# Reshaping a nanobody's interface with a bacterial PIN domain-containing protein

Target, a bacterial PIN domain-containing protein: MKGDRFVLDTNVLISAALSADSTPARVTLWVIAHARLIFAEATFEEFRSRLWRPKFDRYLTIERRNQILHDFSAIADWVELNDDALPVSSRDPDDDMFIRAAMAGSARWLVSGHKDLLDVQGLPAITILTPADMLKRISA

Starting nanobody binder, numbered sequentially: EVQLVESGGGLVQAGGSLRLFCAASGFTLSPYVMAWLRQAPGKRREWVALILSIGLAAYADSVKDRFTISRDNAKNTVSLQMNSLKPEDTAIYFCARLGRRRFDLWGQGTQVTVSS

Computed backbone of the complex, before any changes:
């Protein structure tokens, strides 16, 4: 798992940015320390747009949001997506960008709490798992 | 113009402590991810600790719970508190700034020597 390439979904990254002691934060810090975080433009744009939703205004200043985005963009490796058909897809088509990013980035791991992503099968090179399950693996 | 300068290295006995400092000049370090790396004789440079601009810190397994990275944006510095030092910690320690996907600015390094 050390040196492996990881896609973390948007909710994992937002949770890590908001709470340093959370399970998503512990997984994210481990990936930063021992592995490679992968972004594509599409997955980063979803993170950016989600972080700017008004519901976060009472938790985050404009400056803090910019710091979060700058930090994560700087630490990540970036990949280009293509429009090729996926061999499998999630029930939620908005999840397809994470599968595409994992394939394009040769990511072994896709970490998400989203059930539609977790239910995806037929991707033998990519393990999709929750932050809690990932934490168990990196803690073992 | 733009540079990082490390200080605080020296000779210390095993079990001892040192605090390293890294001063940035020619730029404001506050928006950057900053890191400490080290290189022992004959070995590849390895990262030791990093700190995000938002304050989250990550550590290599070999130093976790012994070393603490911190930043003081008002003084434009990053520091590394090193406790419970071991002979294996002997290395040149470098401060670095993370640019886009790579470290794009390095200090000249400060020697840390841990004797038994």
């Amino acid at each position: 798992m050390k040196g492996d390439r990881f896609v973390l979904d948007t909710n994992v990254l937002i949770s890590a940015a908001l709470s340093a002691d959370s399970t998503p934060a512990r997984v994210t810090l481990w990936v930063i320390a021992h592995a490679r975080l992968i972004f594509a433009e599409a997955t980063f744009e979803e993170f950016r747009s989600r972080l700017w939703r008004p519901k976060f205004d009472r938790y985050l200043t404009i400056e803090r949001r910019n710091q979060i985005l700058h930090d994560f963009s700087a630490i990540a490796d970036w990949v280009e997506l293509n429009d090729d058909a996926l061999p499998v897809s999630s029930r939620d088509p908005d999840d397809d960008m994470f599968i595409r990013a994992a394939m394009a980035g040769s990511a072994r791991w896709l970490v998400s709490g989203h059930k539609d992503l977790l239910d995806v099968q037929g991707l033998p090179a990519i393990t999709i798992l929750t932050p809690a399950d990932m934490l168990k693996r990196i803690s073992a | 113009e733009v540079q990082l300068v490390e200080s605080g290295g020296g000779l210390v006995q095993a079990g001892g402590s040192l605090r390293l400092f890294c001063a940035a000049s020619g730029f404001t370090l506050s928006p950057y991810v900053m890191a400490w790396l080290r290189q022992a004789p004959g070995k590849r440079r390895e990262w030791v600790a990093l700190i995000l601009s938002i304050g989250l810190a990550a550590y290599a397994d070999s130093v976790k719970d012994r070393f603490t990275i911190s930043r003081d944006n008002a003084k434009n510095t990053v520091s590394l508190q090193m406790n419970s030092l071991k002979p294996e910690d002997t290395a040149i320690y470098f401060c670095a700034r993370l640019g886009r996907r790579r470290f794009d600015l390095w200090g000249q390094g400060t020697q840390v020597t841990v004797s038994s």

Every structure and every change in binding described here comes from computation rather than measurement.

## CDR3 and the target surface around Ala74

Step 1 introduces Y32D/L98M/R101G, which is predicted to outperform the starting design. The binder's Arg101 lay against target Trp78 and shared a backbone hydrogen bond with Ala74. Gly101 keeps that bond and adds others to target Ala76 and Arg36, while binder Arg100 gains a salt bridge to Glu41 and its own backbone bond to Ala74. Glycine's flexibility may let the loop settle closer.

Met98 keeps leucine's contact with target Ile75 but leaves Ala74, which binder Val33 now touches. Asp32, like the tyrosine before it, only grazes target His70. The three substitutions share the credit and pass into the parent sequence, the design on which the next step builds.

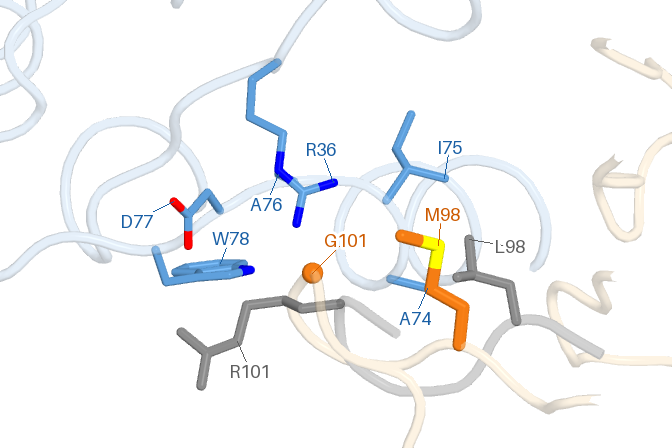
R101G and L98M near target Arg36 and Ala74 to Trp78, with old side chains gray, new ones orange and target residues blue. These views use one predicted model apiece and draw its polar contacts as dashes; only those that persist from model to model count as bonds in the text.

Step 2 tries M98L/G101R, and this variant seems, in the model, to bind less strongly than the parent sequence. Leu98 regains target Ala74, but Arg101 lacks glycine's bonds to Arg36 and Ala76. Binder Val33 and Arg100 also lose their contacts with Ala74. Since Asp32 is still present, it cannot account for the whole earlier gain. Met98 and Gly101 stay.

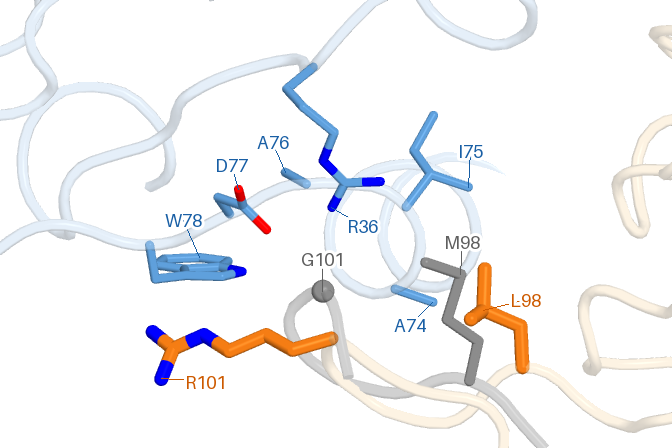
G101R and M98L beside target Arg36, Ala74, Ile75 and Ala76.

## CDR2 and CDR3, from target Arg64 to Trp78

With I54K/R100K in step 3, predicted binding worsens sharply. Binder Ile54 rests on target Arg64, Gln67 and Ile68 and bonds through its backbone to Asp71. Lysine keeps only Arg64, bringing two positive charges together. Lys100 preserves arginine's charge but not its salt bridge to target Glu41, perhaps because its reach is shorter. Binder Pro31 also loses its bond to His70, and the pair is dropped.

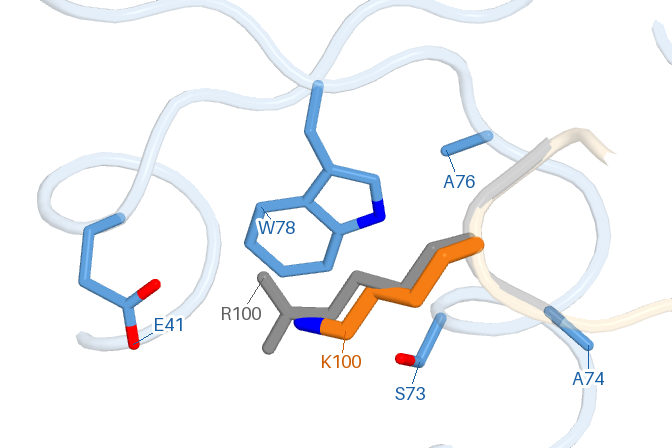
R100K with target Glu41, Ala74 and Trp78.

In step 4, L52H/G101Y is expected to make the binder far less potent at binding. In the parent sequence, Leu52 lies against target Asp71 and Gly101 bonds to Arg36, Ala74 and Ala76. The variant cannot be placed reliably on the target, so there are no new contacts to explain the loss, although a tyrosine could plausibly crowd a site that suits glycine. Neither substitution is kept.

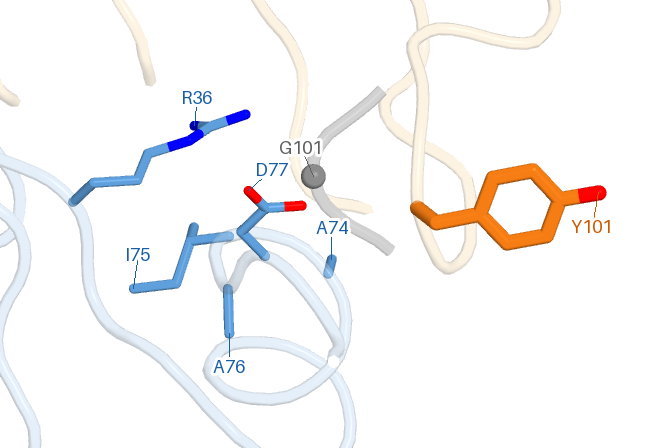
G101Y laid onto the earlier design's pose, near target Arg36 and Ala74 to Asp77.

Step 5 changes the binder by I54V/G101A, and a large predicted impairment follows. The shorter Val54 no longer reaches target Ile68. Ala101 touches Asp77 but gives up the bonds to Arg36 and Ala76, and binder Arg100 loses its salt bridge. Even a methyl group may disturb this loop, though the step cannot separate the two substitutions. The parent sequence stands.

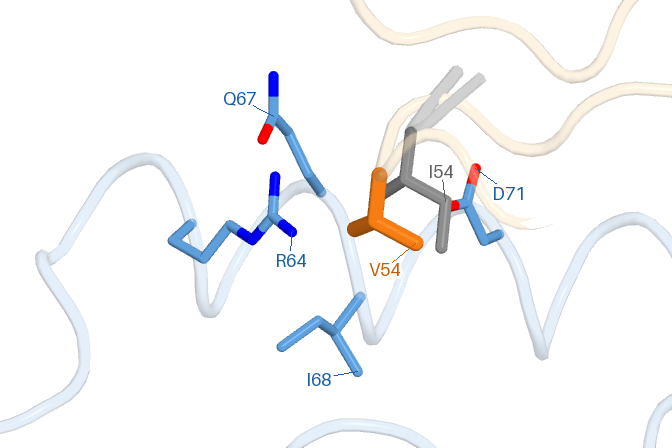
I54V among target Arg64, Gln67, Ile68 and Asp71.

The pair in step 6, R100Y/G101T, is computed to fall far short of the parent sequence. Both new residues lean on target Trp78, but the Glu41 salt bridge and the backbone hydrogen bonds of both positions disappear, as does binder Val33's contact with Ala74. Packing against tryptophan appears a poor replacement for this polar network, and the variant is discarded.

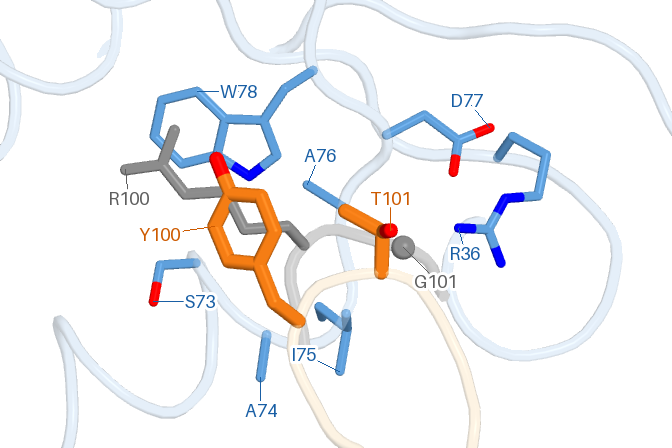
R100Y and G101T near target Arg36, Ala74, Ala76 and Trp78.

## CDR1 at target His70, and the end of CDR3

Step 7 brings P31G/F103Y, which appears in the model to bind more strongly than the parent sequence. Gly31 makes the same backbone hydrogen bond to target His70 as proline did, and neither aromatic residue at binder position 103 has a lasting contact with the target. The contacts do not explain the gain. Both substitutions are carried forward.

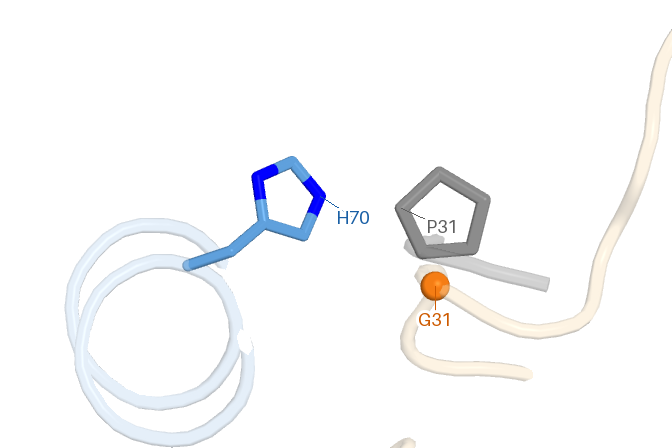
P31G beside target His70.

## CDR2 along the target helices, with neighboring loops

With L50S/R100Y in step 8, modelled binding deteriorates greatly. The small, polar Ser50 loses leucine's hydrophobic contact with target Ile32. Tyr100 retains the backbone bond to Ala74 and the packing against Trp78, but has no charge to pair with Glu41. Either loss could matter, and neither substitution is retained.

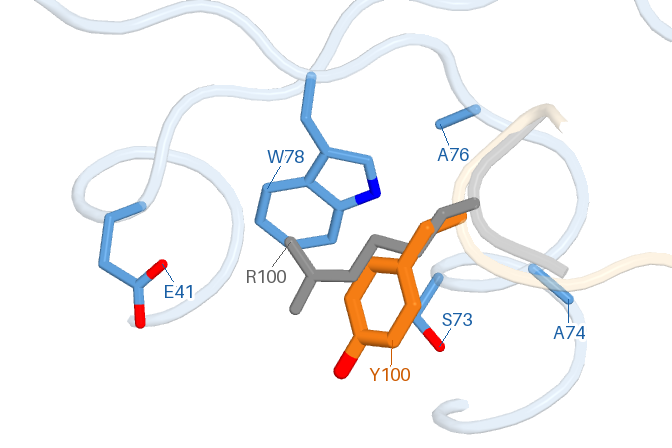
R100Y with target Glu41, Ala74 and Trp78.

In step 9, I54A/Y59F leaves the nanobody a weaker predicted binder. Ala54 keeps the backbone bond to target Asp71 but loses the one to Arg64, along with isoleucine's packing across Arg64, Gln67 and Ile68. Binder Tyr59 only brushed target Ala33 and His34, and phenylalanine still brushes His34, so the shortened side chain at 54 is the likelier cause. The parent sequence is unchanged.

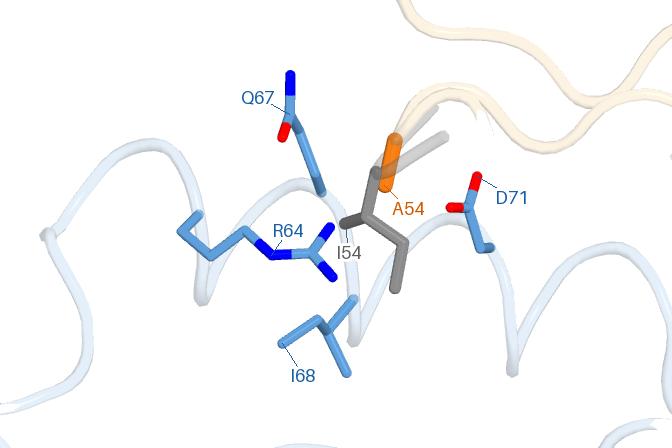
I54A among target Arg64, Gln67, Ile68 and Asp71.

Step 10 applies L56T/G99N, and the computed result is enhanced binding. Binder Leu56 sat against target Leu29, which the smaller, more polar threonine hardly reaches. Asn99 skims target Ala74 just as glycine did, and binder Ile54 loses its backbone bond to Arg64. These lighter contacts offer no clear reason for the improvement. Thr56 and Asn99 join the parent sequence.

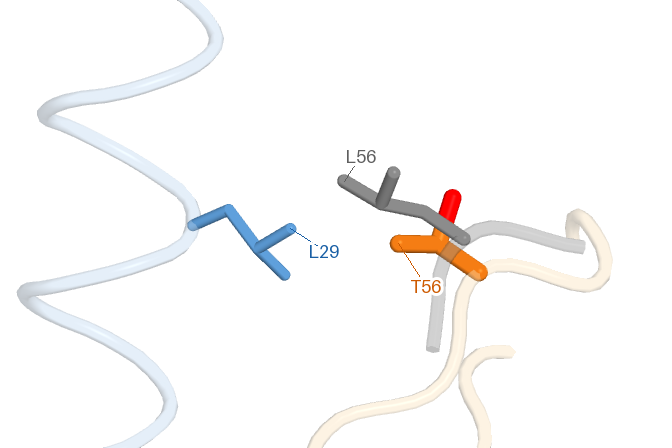
L56T beside target Leu29.

The set in step 11, G31I/S53V/I54V, is predicted to roughly match the parent sequence. Ile31 keeps the backbone bond to target His70, although binder Asp32 loses the hydrogen bond it now makes there. Val53 trades serine's side-chain bond to Asp71 for packing against Gln67 and Asp71. Val54 adds contacts with target Ile68 and Asp71 and a backbone bond to Arg64.

Gains and losses may cancel, and the set is not adopted. Valine's acceptability at 54 here suggests that G101A was the more damaging part of step 5, though the surrounding sequence differs.

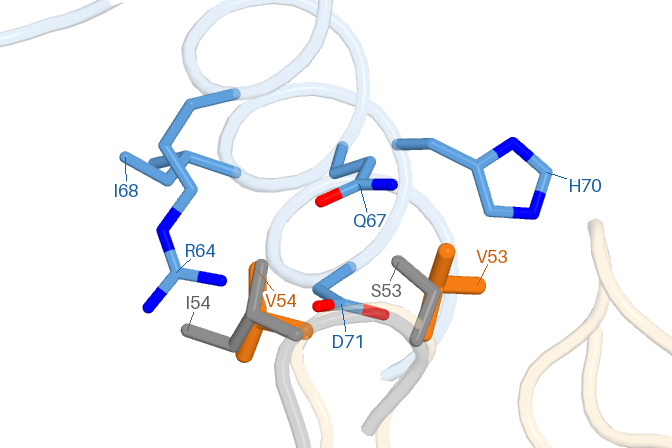
I54V and S53V against target Arg64, Gln67, Ile68, His70 and Asp71.

Step 12 tries V33N/A58Y/R100V, which seems by prediction to bind far less strongly than the parent sequence. No dependable pose emerges, so only the old contacts offer clues. Asparagine puts a polar group where binder Val33 meets target Asp71, Ala74 and Ile75. Tyrosine adds bulk where binder Ala58 meets target Ala33, and Val100 cannot form a salt bridge to Glu41. All three are dropped.

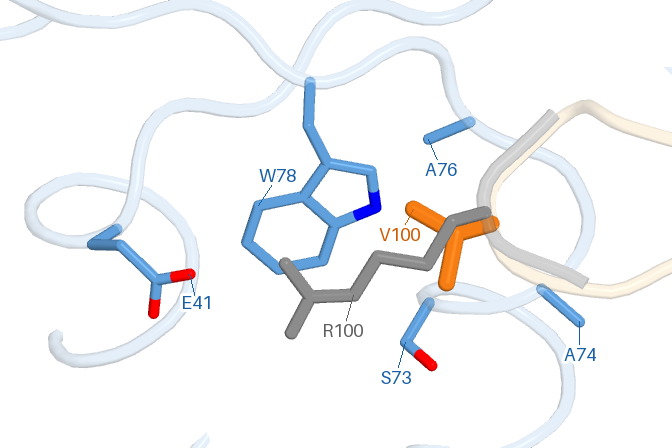
R100V laid onto the earlier design's pose, near target Glu41, Ala74 and Trp78.

With L52F/T56A/N99G in step 13, computed binding falls steeply. Phe52 keeps leucine's contact with target Asp71 and also reaches Ile32 and Ile75. Ala56 loses the faint touch on Leu29, Gly99 remains marginal at Ala74, and binder Asp32 loses its bond to His70. These changes do not readily explain so large a fall, but they show that extra contacts need not mean a better fit. The variant is set aside.

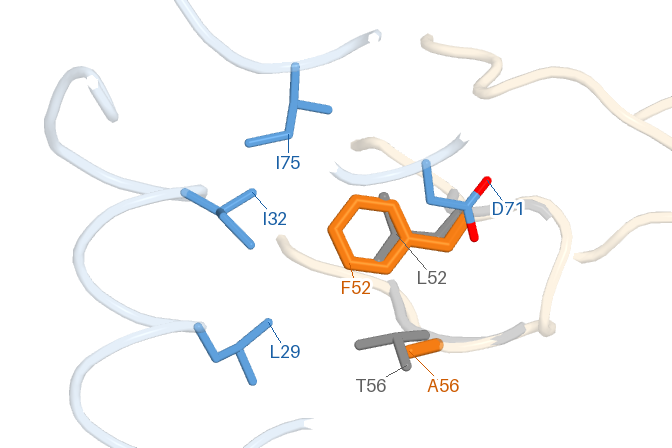
L52F and T56A near target Leu29, Ile32, Asp71 and Ile75.

## CDR1 and CDR3, from target His70 to Ile75

In step 14, G31P/N99D makes the binder neither clearly stronger nor weaker in the prediction. Pro31 holds the backbone bond to target His70, as glycine and isoleucine do, consistent with a contact that needs no particular side chain. Asp99, like asparagine, scarcely meets Ala74. Binder Asp32 loses its bond to His70 without evident net cost. The parent sequence keeps Gly31 and Asn99.

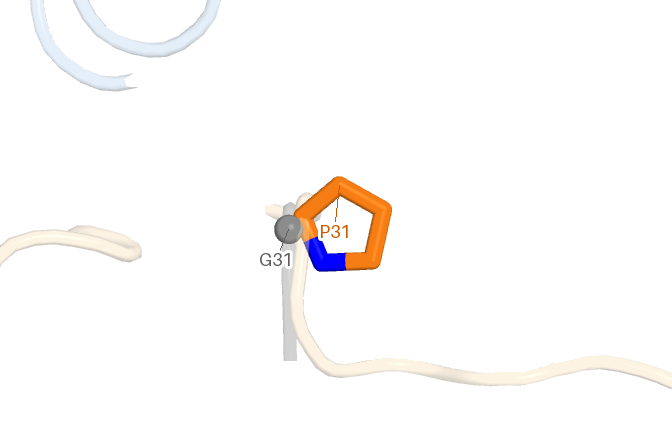
G31P, with no target residue close enough to be drawn.

Step 15 alters the binder by D32N/M98L, with essentially no net effect on modelled binding. Asn32 only grazes target His70, where aspartate made a hydrogen bond, while Leu98 touches Ala74 as well as Ile75. Unless these effects offset each other, leucine and methionine serve similarly, which points to G101R as the main liability in step 2. Neither substitution is taken up.

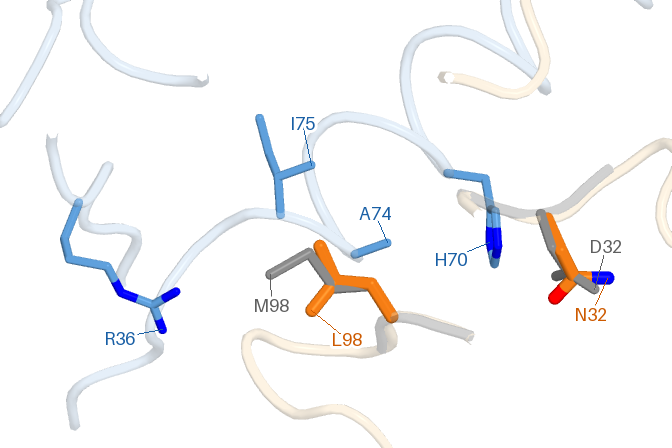
M98L and D32N near target Arg36, His70, Ala74 and Ile75.

## The target's Ile32 patch and the CDR3 site

The pair in step 16, L50F/Y59H, is predicted to underperform the parent sequence. Phe50 keeps target Ile32 and adds Ile75, but the binder's framework residue Trp47 comes away from target Ala33. His59 loses tyrosine's slight contact with His34. The larger ring at 50 may shift its neighbors, and the pair is rejected.

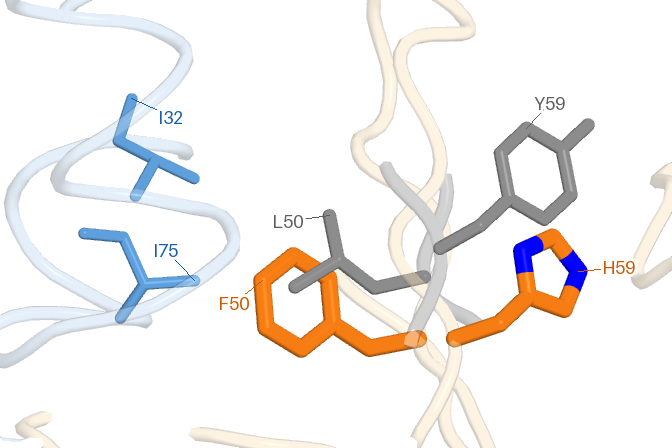
L50F and Y59H with target Ile32 and Ile75.

With S53A/A58P/R100L in step 17, expected binding weakens. Ala53 touches target Gln67 but lacks the hydroxyl that bonded to Asp71. Pro58 still meets target Ala33, while binder Leu50 loses Ile32. Leu100 keeps the Ala74 bond and Trp78 packing without the Glu41 salt bridge. Binder Ile54 gains a bond to target Arg64 and packing against Asp71, apparently too little to compensate. The parent sequence stays.

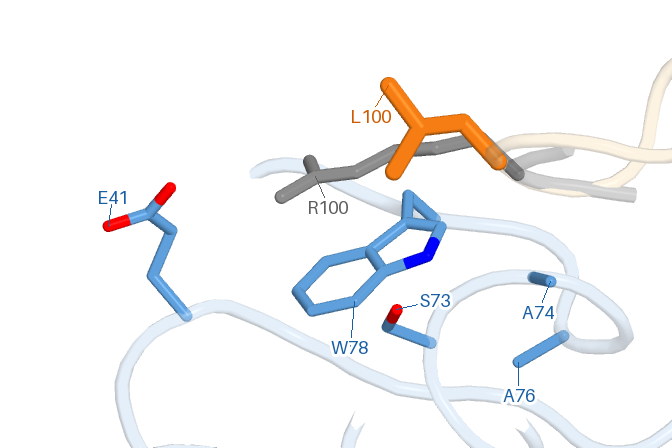
R100L with target Glu41, Ala74 and Trp78.

In step 18, A58R/G101K renders the nanobody a much weaker predicted binder. Arg58 keeps target Ala33 and adds hydrogen bonds to the backbone of Ile32 and Ala35. Lys101 lies along target Ile75 to Asp77 and forms a salt bridge with Asp77, but it loses glycine's bonds to Ala76 and Arg36 and brings a positive charge close to that arginine.

Elsewhere, binder Leu52 and Ile54 gain packing, while Gly31, Trp47 and Leu50 lose their contacts and binder Lys64 approaches the like-charged target Lys2. The long side chains may displace the whole binder. Neither is kept.

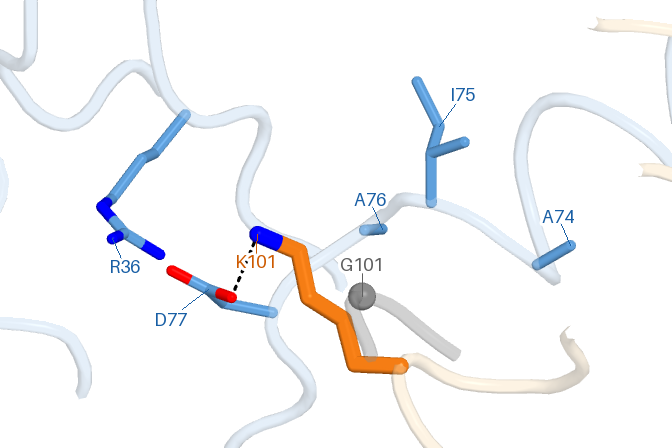
G101K near target Arg36 and Ala74 to Asp77.

## The whole interface

The best design is the one from step 10, carrying P31G/Y32D/L56T/L98M/G99N/R101G/F103Y. It is predicted to bind far better than the starting nanobody, and its interface is modelled with confidence.

Final sequence: EVQLVESGGGLVQAGGSLRLFCAASGFTLSGDVMAWLRQAPGKRREWVALILSIGTAAYADSVKDRFTISRDNAKNTVSLQMNSLKPEDTAIYFCARMNRGRYDLWGQGTQVTVSS

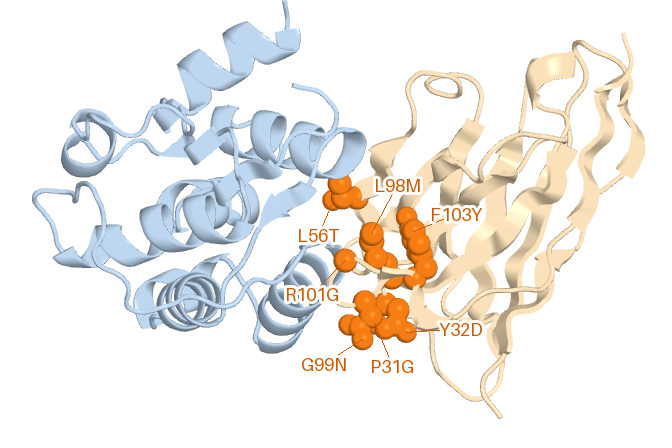
The final complex, with the target pale blue, the binder pale orange and side chains that differ from the start as orange spheres.

Every step changes several residues, so preferences at single positions are inferences. The predictions most consistently favor Arg100 followed by Gly101 in the binder's CDR3. Arginine pairs with target Glu41 and rests on Trp78, while glycine's backbone bonds to Arg36, Ala74 and Ala76. Every variant that breaks up this pair fares worse, even with lysine at 100 or alanine at 101.

Along the target helices, the predictions favor moderately sized aliphatic side chains on the binder: Val33 and methionine or leucine at 98 against target Ile75, Leu50 against Ile32, Leu52 against Asp71, and isoleucine, or sometimes valine, at 54 against Arg64 and Gln67. Backbone bonds from binder positions 31, 53 and 54 hold target His70 and Asp71. Binder Trp47 and a small residue at 58 cover target Ala33, and binder Asp61 pairs with Lys2. Binder positions 31, 32 and 99 appear more tolerant of change.

The predictions argue against rings at binder positions 50 and 52, very small side chains at 50 and 54, bulk at 58, and positive charge beside target Arg36 or Arg64. Above all, they favor preserving the CDR3 backbone bonds and the Glu41 salt bridge over adding contacts with larger side chains.